# Side-chain preferences of a minibinder against a Bradyrhizobium DUF4279 protein

An arginine in a loop near the C terminus marked one edge of the binding site on the target, a DUF4279 domain-containing protein from Bradyrhizobium. The rest of the site lay mostly on strands bearing both hydrophobic and acidic side chains. A 90-residue minibinder faced this surface with its second and third helices.

Target sequence: MVTPPRFLNLDLVLKSNSDLSALVAHLDQRVMVIAHQEFERQFLLVLELASEAPAQDAQWCTHQFLAIIDEFPDAMRALWQECTSRTFCYGFAGGCDDPALDATIPADMLLQIGRVGADIGITVYPHRPD

Starting binder sequence: MEKFEETLRKIIKRLGDFAKKAENRFALRVYYRARDLLDMVLEAGKLTEEARKLKDDIVNNIKNYIAPKMPEEDRKEILKDLEELEEAAN

Folding the sequences together gives this model.
């Protein structure tokens, strides 16, 4: 079987000294809650989009989260701003076959990620033959 | 211990099979996290605090977002495996 590298997901990774439960409630069914735990005396929240759109790629996922963040009411924006860390973390499955994976985040989206005070993270899962 | 590893390997296989058959990207993501958990446990020889937190995340991800999308028989089997995993973690 051909196993090229592929995009898996975009995680929005938030760390805060404050409980982020209100943000989870606000987002409700628009996200999946991947992790919501205390870690090293900070709260960790990891979210993914709940959408099952068949053509999701890195740009689509980025756009959706940016739109959600842009629409935050004041209370949610305060929670966002209080985070000690905010990361758009892109996940990929490493492959062992052609073609190479090309993933691009356009410059205007990069500016928006920076404007909302977030970092970019990348996770590549190594391929293990089975 | 040995039961934990055995059960986790069953869960990993079910996740991989479902992710491929259903072309489910999230299930594939959780499959990779479960493989990371297995590697952590094998390297440490025990279920560390860090591994336990990852296990909890994986169990919740499967229960909340993957199992409901599986065919009924597959759903029953993976939920049973999750119960066995939790018992073996104690």
């Amino acid at each position: 079987m051909v196993t090229p590298p592929r995009f898996l997901n975009l995680d929005l990774v938030l760390k805060s000294n404050s409980d982020l439960s209100a943000l989870v409630a606000h987002l409700d069914q628009r996200v999946m809650v991947i992790a919501h735990q205390e870690f090293e005396r900070q709260f960790l929240l990891v979210l993914e989009l709940a959408s099952e759109a068949p053509a999701q790629d890195a740009q689509w996922c980025t756009h959706q989260f940016l739109a959600i963040i842009d629409e935050f009411p004041d209370a949610m924006r305060a929670l966002w701003q209080e985070c000690t860390s905010r990361t758009f973390c892109y996940g990929f499955a490493g492959g062992c076959d052609d073609p190479a994976l090309d993933a691009t985040i356009p410059a205007d989206m990069l500016l928006q990620i920076g404007r909302v005070g977030a970092d970019i993270g990348i996770t590549v899962y190594p391929h293990r033959p089975d | 211990m040995e039961k934990f590893e055995e059960t986790l390997r069953k869960i990993i296989k079910r996740l991989g099979d479902f992710a491929k058959k259903a072309e489910n990207r999230f299930a594939l993501r959780v499959y990779y996290r479960a493989r990371d958990l297995l590697d952590m446990v094998l390297e440490a020889g025990k279920l560390t605090e860090e591994a336990r937190k990852l296990k909890d995340d994986i169990v919740n991800n499967i229960k909340n977002y993957i199992a409901p999308k599986m065919p009924e028989e597959d759903r029953k089997e993976i939920l049973k495996d999750l119960e066995e995993l939790e018992e073996a973690a104690n």

All structures, and every shift in binding, came from computation and were not checked by experiment. Each mutant was built on and compared with the baseline, the best design up to that point, and its mutations were retained only where stated.

## The strand surface and flanking loops

Y32W+Y65F altered two binder tyrosines: Tyr32 in helix 2 lay against target Leu8, Ala93 and Tyr125, while Tyr65 in helix 3 touched target Met32 and Val33 and hydrogen-bonded to the latter's backbone. The pair was predicted to be strongly deleterious. No reliable bound arrangement emerged, and either the bulkier ring or the missing hydroxyl could have been responsible.

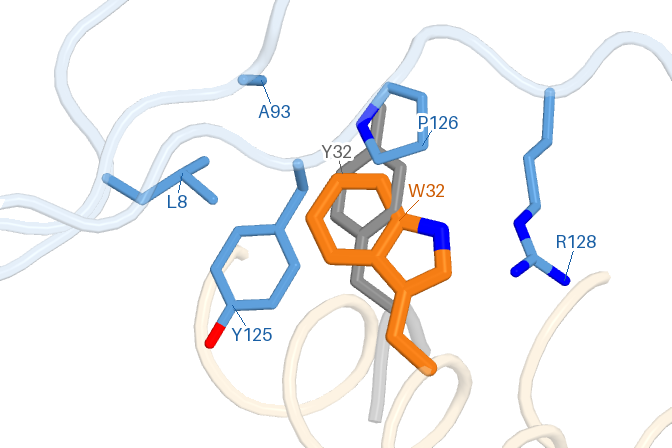
Y32W is shown with target Leu8, Ala93 and Tyr125, with the old side chain gray, the new one orange and target residues blue. Only one of the repeated predictions is pictured each time, with dashes for its possible hydrogen bonds; the text goes by what most predictions agree on, which may be fewer bonds.

L28Y replaced a helix 2 leucine that rested on target Arg6 and Leu8. This mutant was a poorer predicted binder. Although binder Lys20 gained contact with target Met1, the tyrosine reached only Arg6, suggesting that leucine fitted better against the hydrophobic Leu8.

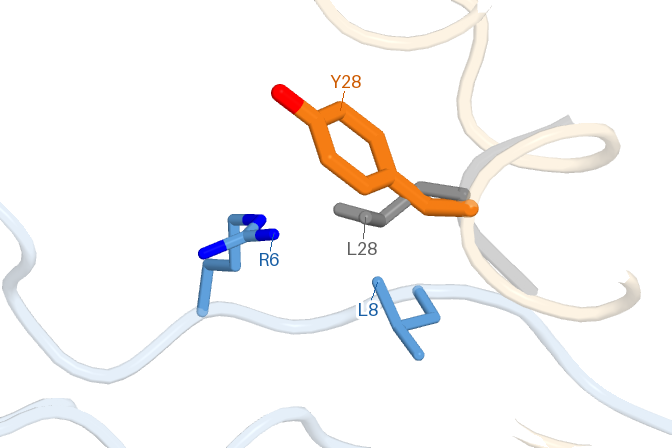
L28Y is shown beside target Arg6 and Leu8.

In D39I+N61M, binder Asp39 had formed a salt bridge with the loop arginine, target Arg128, and binder Asn61 had touched target Ile34 and hydrogen-bonded to its backbone. The predicted effect was deleterious. Ile39 only grazed Arg128, and Met61 stayed against Ile34 without the hydrogen bond. Either lost polar interaction may have mattered.

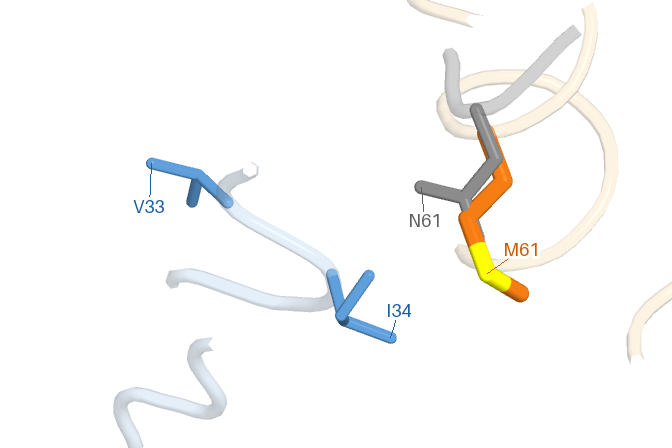
N61M is shown with target Val33 and Ile34.

R25M removed a helix 2 arginine that hydrogen-bonded to the backbone of target Gln56 and sat near the similarly charged target Arg6. The mutant was a much poorer predicted binder. It could not be placed confidently on the target, leaving the cause unclear.

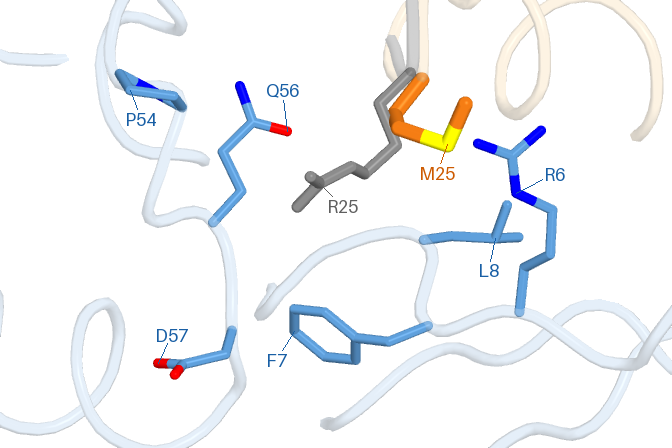
R25M is shown among target Arg6, Leu8 and Gln56.

R33M changed a helix 2 arginine that only brushed target Ile34 and Tyr125. It was predicted to be neutral. Methionine settled against Ile34, a gain perhaps offset as binder Leu28 and Arg29 lost contact with target Arg6 and Asn9, respectively.

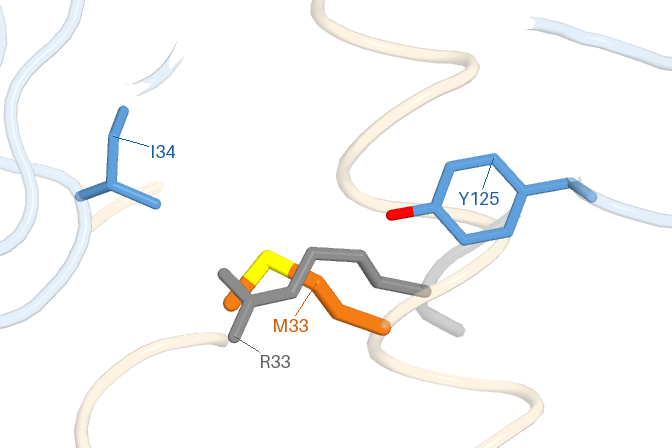
R33M is shown with target Ile34 and Tyr125.

## The charged patches and the Gln37 strand

R29K exchanged a helix 2 arginine that touched target Asn9 and formed salt bridges with target Asp11 and Glu48. The mutation was predicted to be beneficial and entered the baseline. Lysine kept both bridges, although the Asn9 contact and binder Asn61's hydrogen bond disappeared. Its compact charged tip may have suited the acidic pair better than arginine's broad guanidinium group.

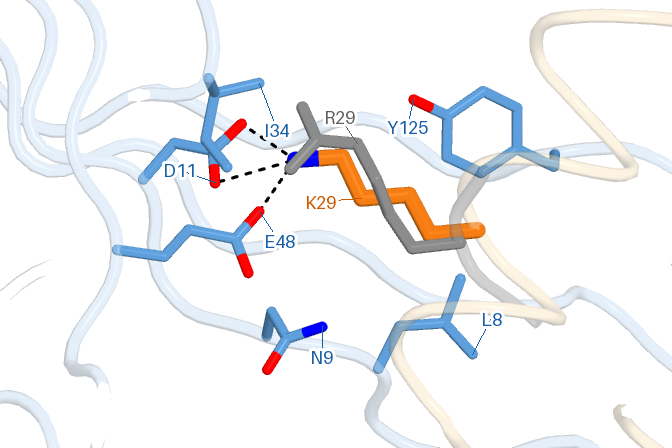
R29K is shown with target Asn9, Asp11 and Glu48.

R35Y+D57N replaced binder Arg35, which lay against target Arg128 despite their shared charge, and binder Asp57, which touched target Ala35 and hydrogen-bonded to target Gln37. Predicted binding was essentially unchanged. Binder Tyr35 and Tyr31 both met Arg128, while Asn57 kept only glancing contacts, so opposing effects may have cancelled.

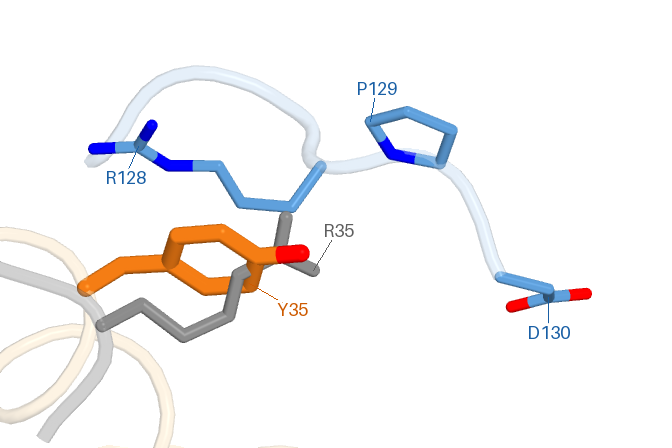
R35Y is shown beside target Arg128, Pro129 and Asp130.

K53L+D57A changed the same helix 3 aspartate together with binder Lys53, which had skimmed target Gln37, Glu38 and Phe39. This was a better predicted binder, and both mutations were carried forward. Ala57 made little contact, but Leu53 lay against Gln37 and hydrogen-bonded to it through its own backbone, and binder Glu49 reached Phe39. Uncharged side chains may have seated this end of the helix more closely, though neither mutation was tested alone.

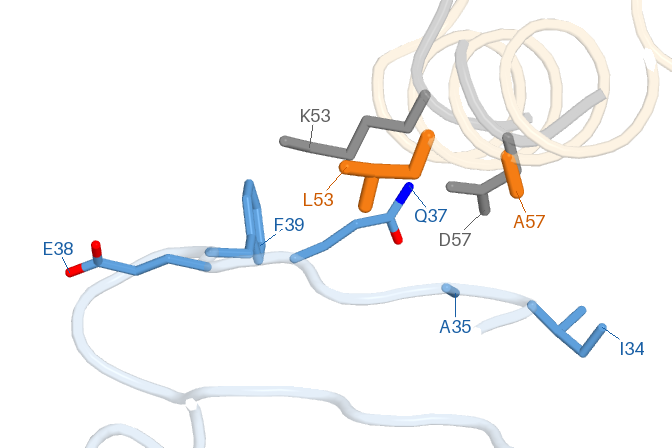
K53L+D57A is shown with target Ala35, Gln37 and Phe39.

## The Met32 to Phe39 stretch and its surroundings

R35L+Y65L removed the binder arginine beside target Arg128 and the tyrosine that touched target Met32 and hydrogen-bonded to the backbone of target Val33. Together they were predicted to be deleterious. The leucines kept the Arg128 and Met32 contacts, but Leu65 had no hydroxyl for the hydrogen bond. That loss was a plausible cause, although other contacts shifted too.

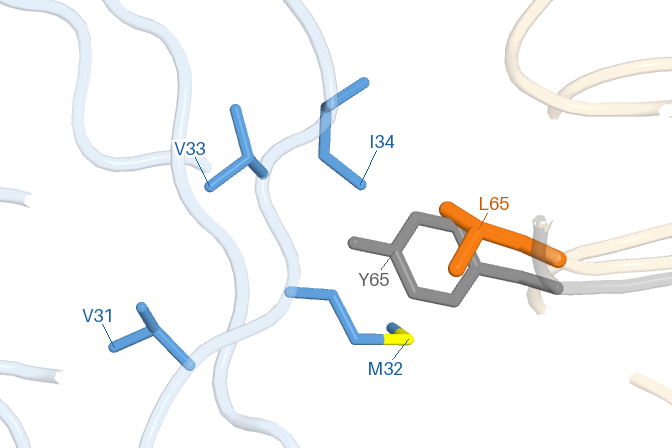
Y65L is shown with target Met32 and Val33.

Before the R33W+D39Q mutations, binder Arg33 rested on target Tyr125 and binder Asp39 paired with target Arg128. The mutant was a far poorer predicted binder. Trp33 touched target Ile34 and Tyr125 and hydrogen-bonded to the latter, but Gln39 had no lasting partner, and binder Leu53 lost its packing against target Gln37. The missing salt bridge may have outweighed the new contacts, or tryptophan's bulk may have disturbed the fit.

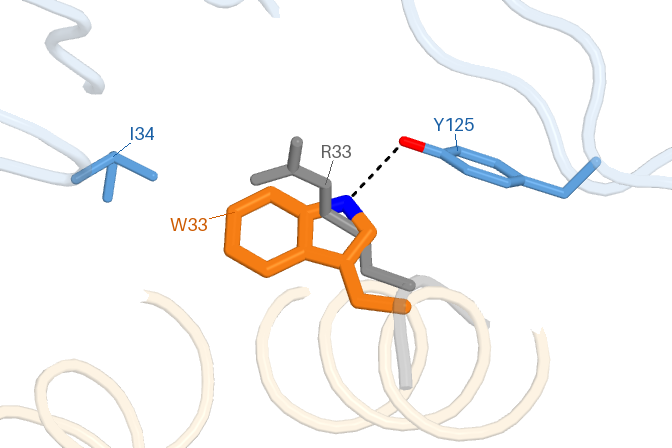
R33W is shown beside target Ile34 and Tyr125.

E49S shortened a helix 3 glutamate that leaned on target Phe39. The change was predicted to be neutral. Serine made no persistent contact, suggesting that this interaction contributed little.

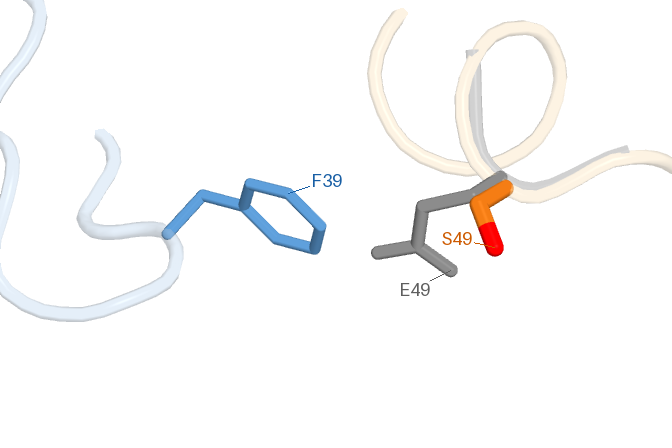
E49S is shown near target Phe39.

R25I+N61I replaced binder Arg25, which now touched target Leu8 as well as bonding to the target Gln56 backbone, and binder Asn61, which lay on target Ile34. A strongly deleterious effect was predicted. Ile61 kept its partner, but Ile25 scarcely reached Leu8, and binder Leu53 lost its hydrogen bond to target Gln37. The binder may have shifted, with neither mutation separable as the cause.

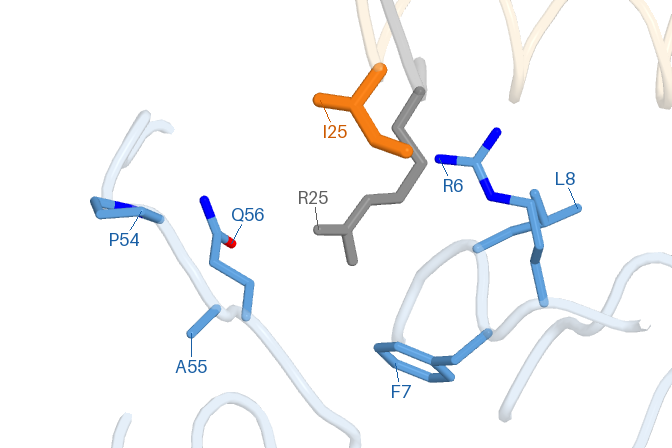
R25I is shown among target Arg6, Leu8 and Gln56.

## The Arg128 loop and Ile34

R35E reversed the charge of the binder arginine lying against target Arg128. Predicted binding stayed about the same. Glutamate touched Arg128 without forming a salt bridge, and binder Lys69 gained a hydrogen bond to target Ser51. Removing the charge repulsion was apparently not enough to help.

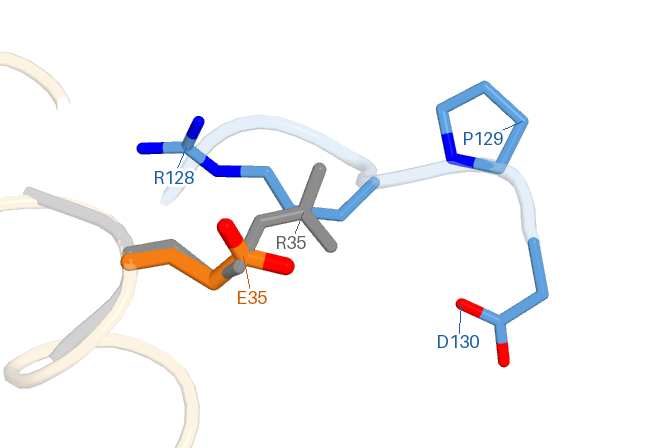
R35E is shown with target Arg128, Pro129 and Asp130.

N61G deleted a helix 3 side chain that rested on target Ile34. The result was a much poorer predicted binder. Glycine made no stable contact, and binder Glu49 left target Phe39. Lost packing and glycine's tendency to destabilize helices could both have contributed.

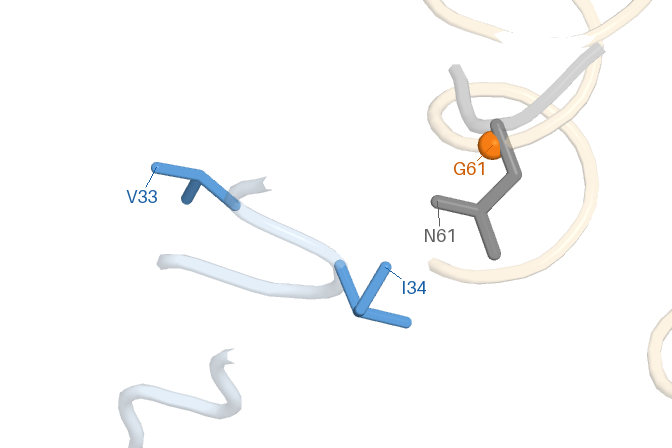
N61G is shown beside target Val33 and Ile34.

R35Y, this time alone, replaced the binder arginine next to target Arg128. It was predicted to be beneficial and joined the baseline. Binder Tyr35 and Tyr31 both lay against Arg128, and an aromatic face may have offered the cation an attraction in place of repulsion. The neutral R35Y+D57N result suggested that D57N, or the earlier background, had masked this benefit.

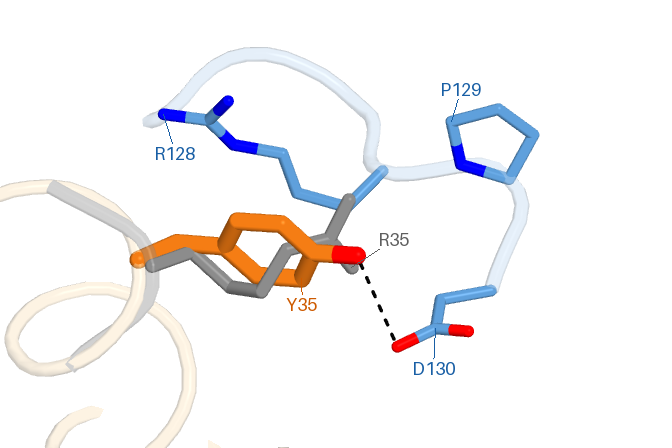
R35Y is shown with target Arg128, Pro129 and Asp130.

Y31N removed the ring of binder Tyr31, newly in contact with target Arg128. The predicted effect was neutral. Asparagine did not maintain the contact, implying that the benefit of R35Y owed little to Tyr31.

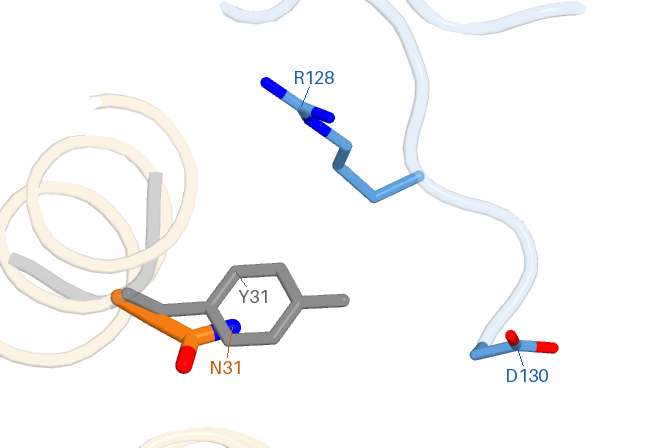
Y31N is shown near target Arg128 and Asp130.

## The Gln37, Leu8 and Phe39 surfaces

D56Q+K76E changed binder Asp56, which grazed target Gln37, and binder Lys76 in helix 4, which had no regular target partner. The mutant was a comparable predicted binder. Neither replacement engaged the target further, as might be expected of peripheral positions.

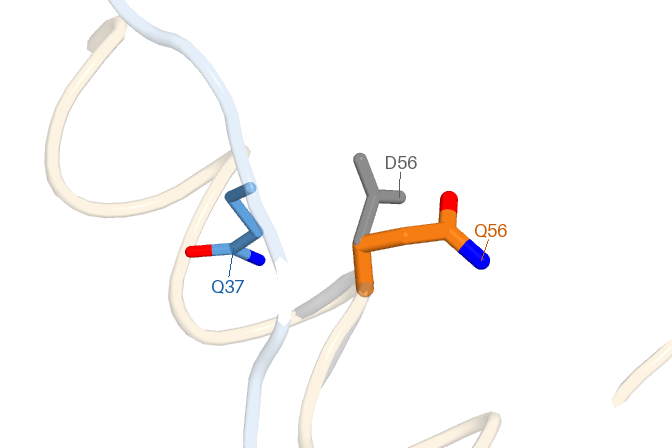
D56Q is shown beside target Gln37.

R25V replaced the binder arginine that touched target Leu8, sat near target Arg6 and bonded to the target Gln56 backbone. It was predicted to be neutral. Valine kept only the Leu8 contact, so the hydrogen bond appeared dispensable in this baseline, perhaps because the repulsion went with it. The contacts did not explain why methionine had fared so differently in the starting design.

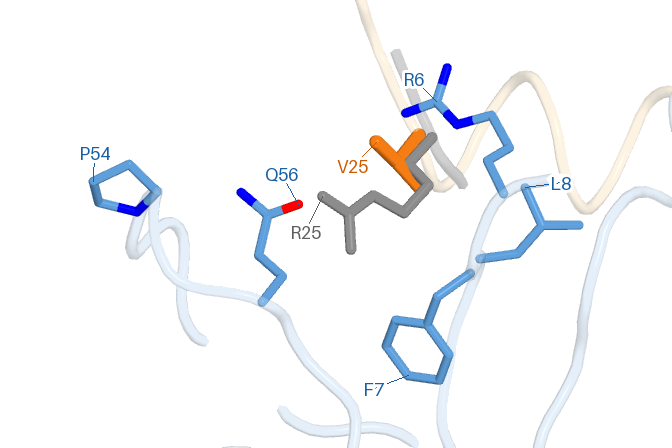
R25V is shown among target Arg6, Leu8 and Gln56.

E49K reversed the charge of the binder glutamate on target Phe39. Little change in binding was predicted. Lysine preserved the contact, and together with E49S this suggested a position indifferent to charge.

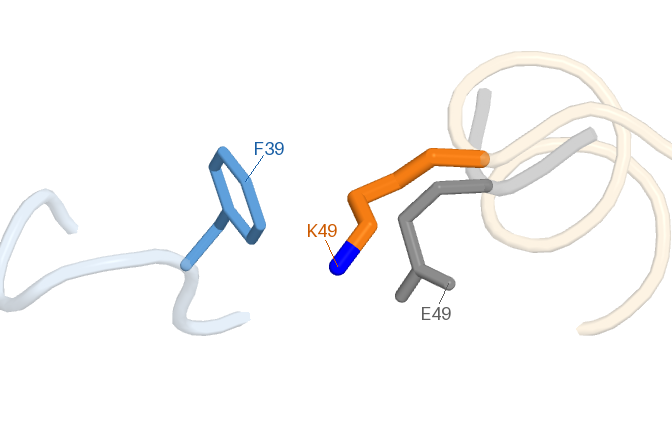
E49K is shown with target Phe39.

## The whole interface

The best design carried R29K+R35Y+K53L+D57A. It was a far better predicted binder than the starting design, and its interface was modelled with confidence.

Final binder sequence: MEKFEETLRKIIKRLGDFAKKAENRFALKVYYRAYDLLDMVLEAGKLTEEARLLKDAIVNNIKNYIAPKMPEEDRKEILKDLEELEEAAN

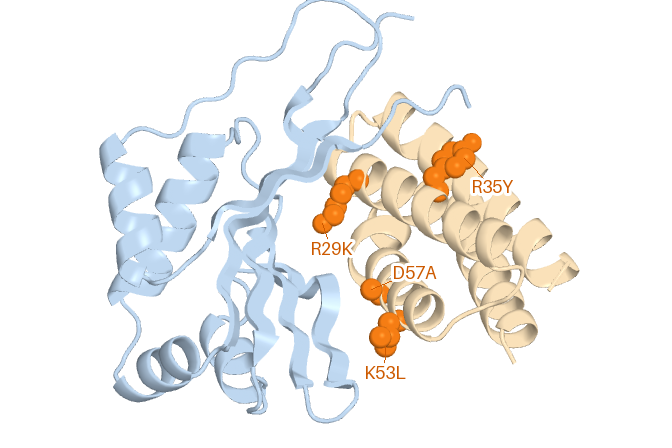
The final complex is shown with the target pale blue, the binder pale orange and side chains that differ from the start as orange spheres.

On binder helix 2, the predictions favored lysine at 29 for target Asp11 and Glu48, leucine at 28 against target Leu8, and tyrosine at 35 against target Arg128, probably supported by an acid at 39. Binder Phe26 covered target Met32 and Ile34, and binder Tyr32 covered target Leu8, Ala93 and Tyr125, but the former was never varied and the latter never alone.

On helix 3, they favored leucine at 53 combined with alanine at 57 along the target's Gln37 strand, asparagine at 61 against target Ile34, and probably tyrosine at 65 to reach the target backbone. Binder positions 31, 49, 56 and 76 tolerated the substitutions tried, 33 accepted methionine, and 25 accepted valine.

The predictions argued against glycine at 61, tyrosine at 28 and methionine at 25. Every mutant lacking binder Asp39 or Tyr65 was also a poorer predicted binder, so their salt bridge and hydrogen bond appeared worth preserving, although that evidence came only from double mutants.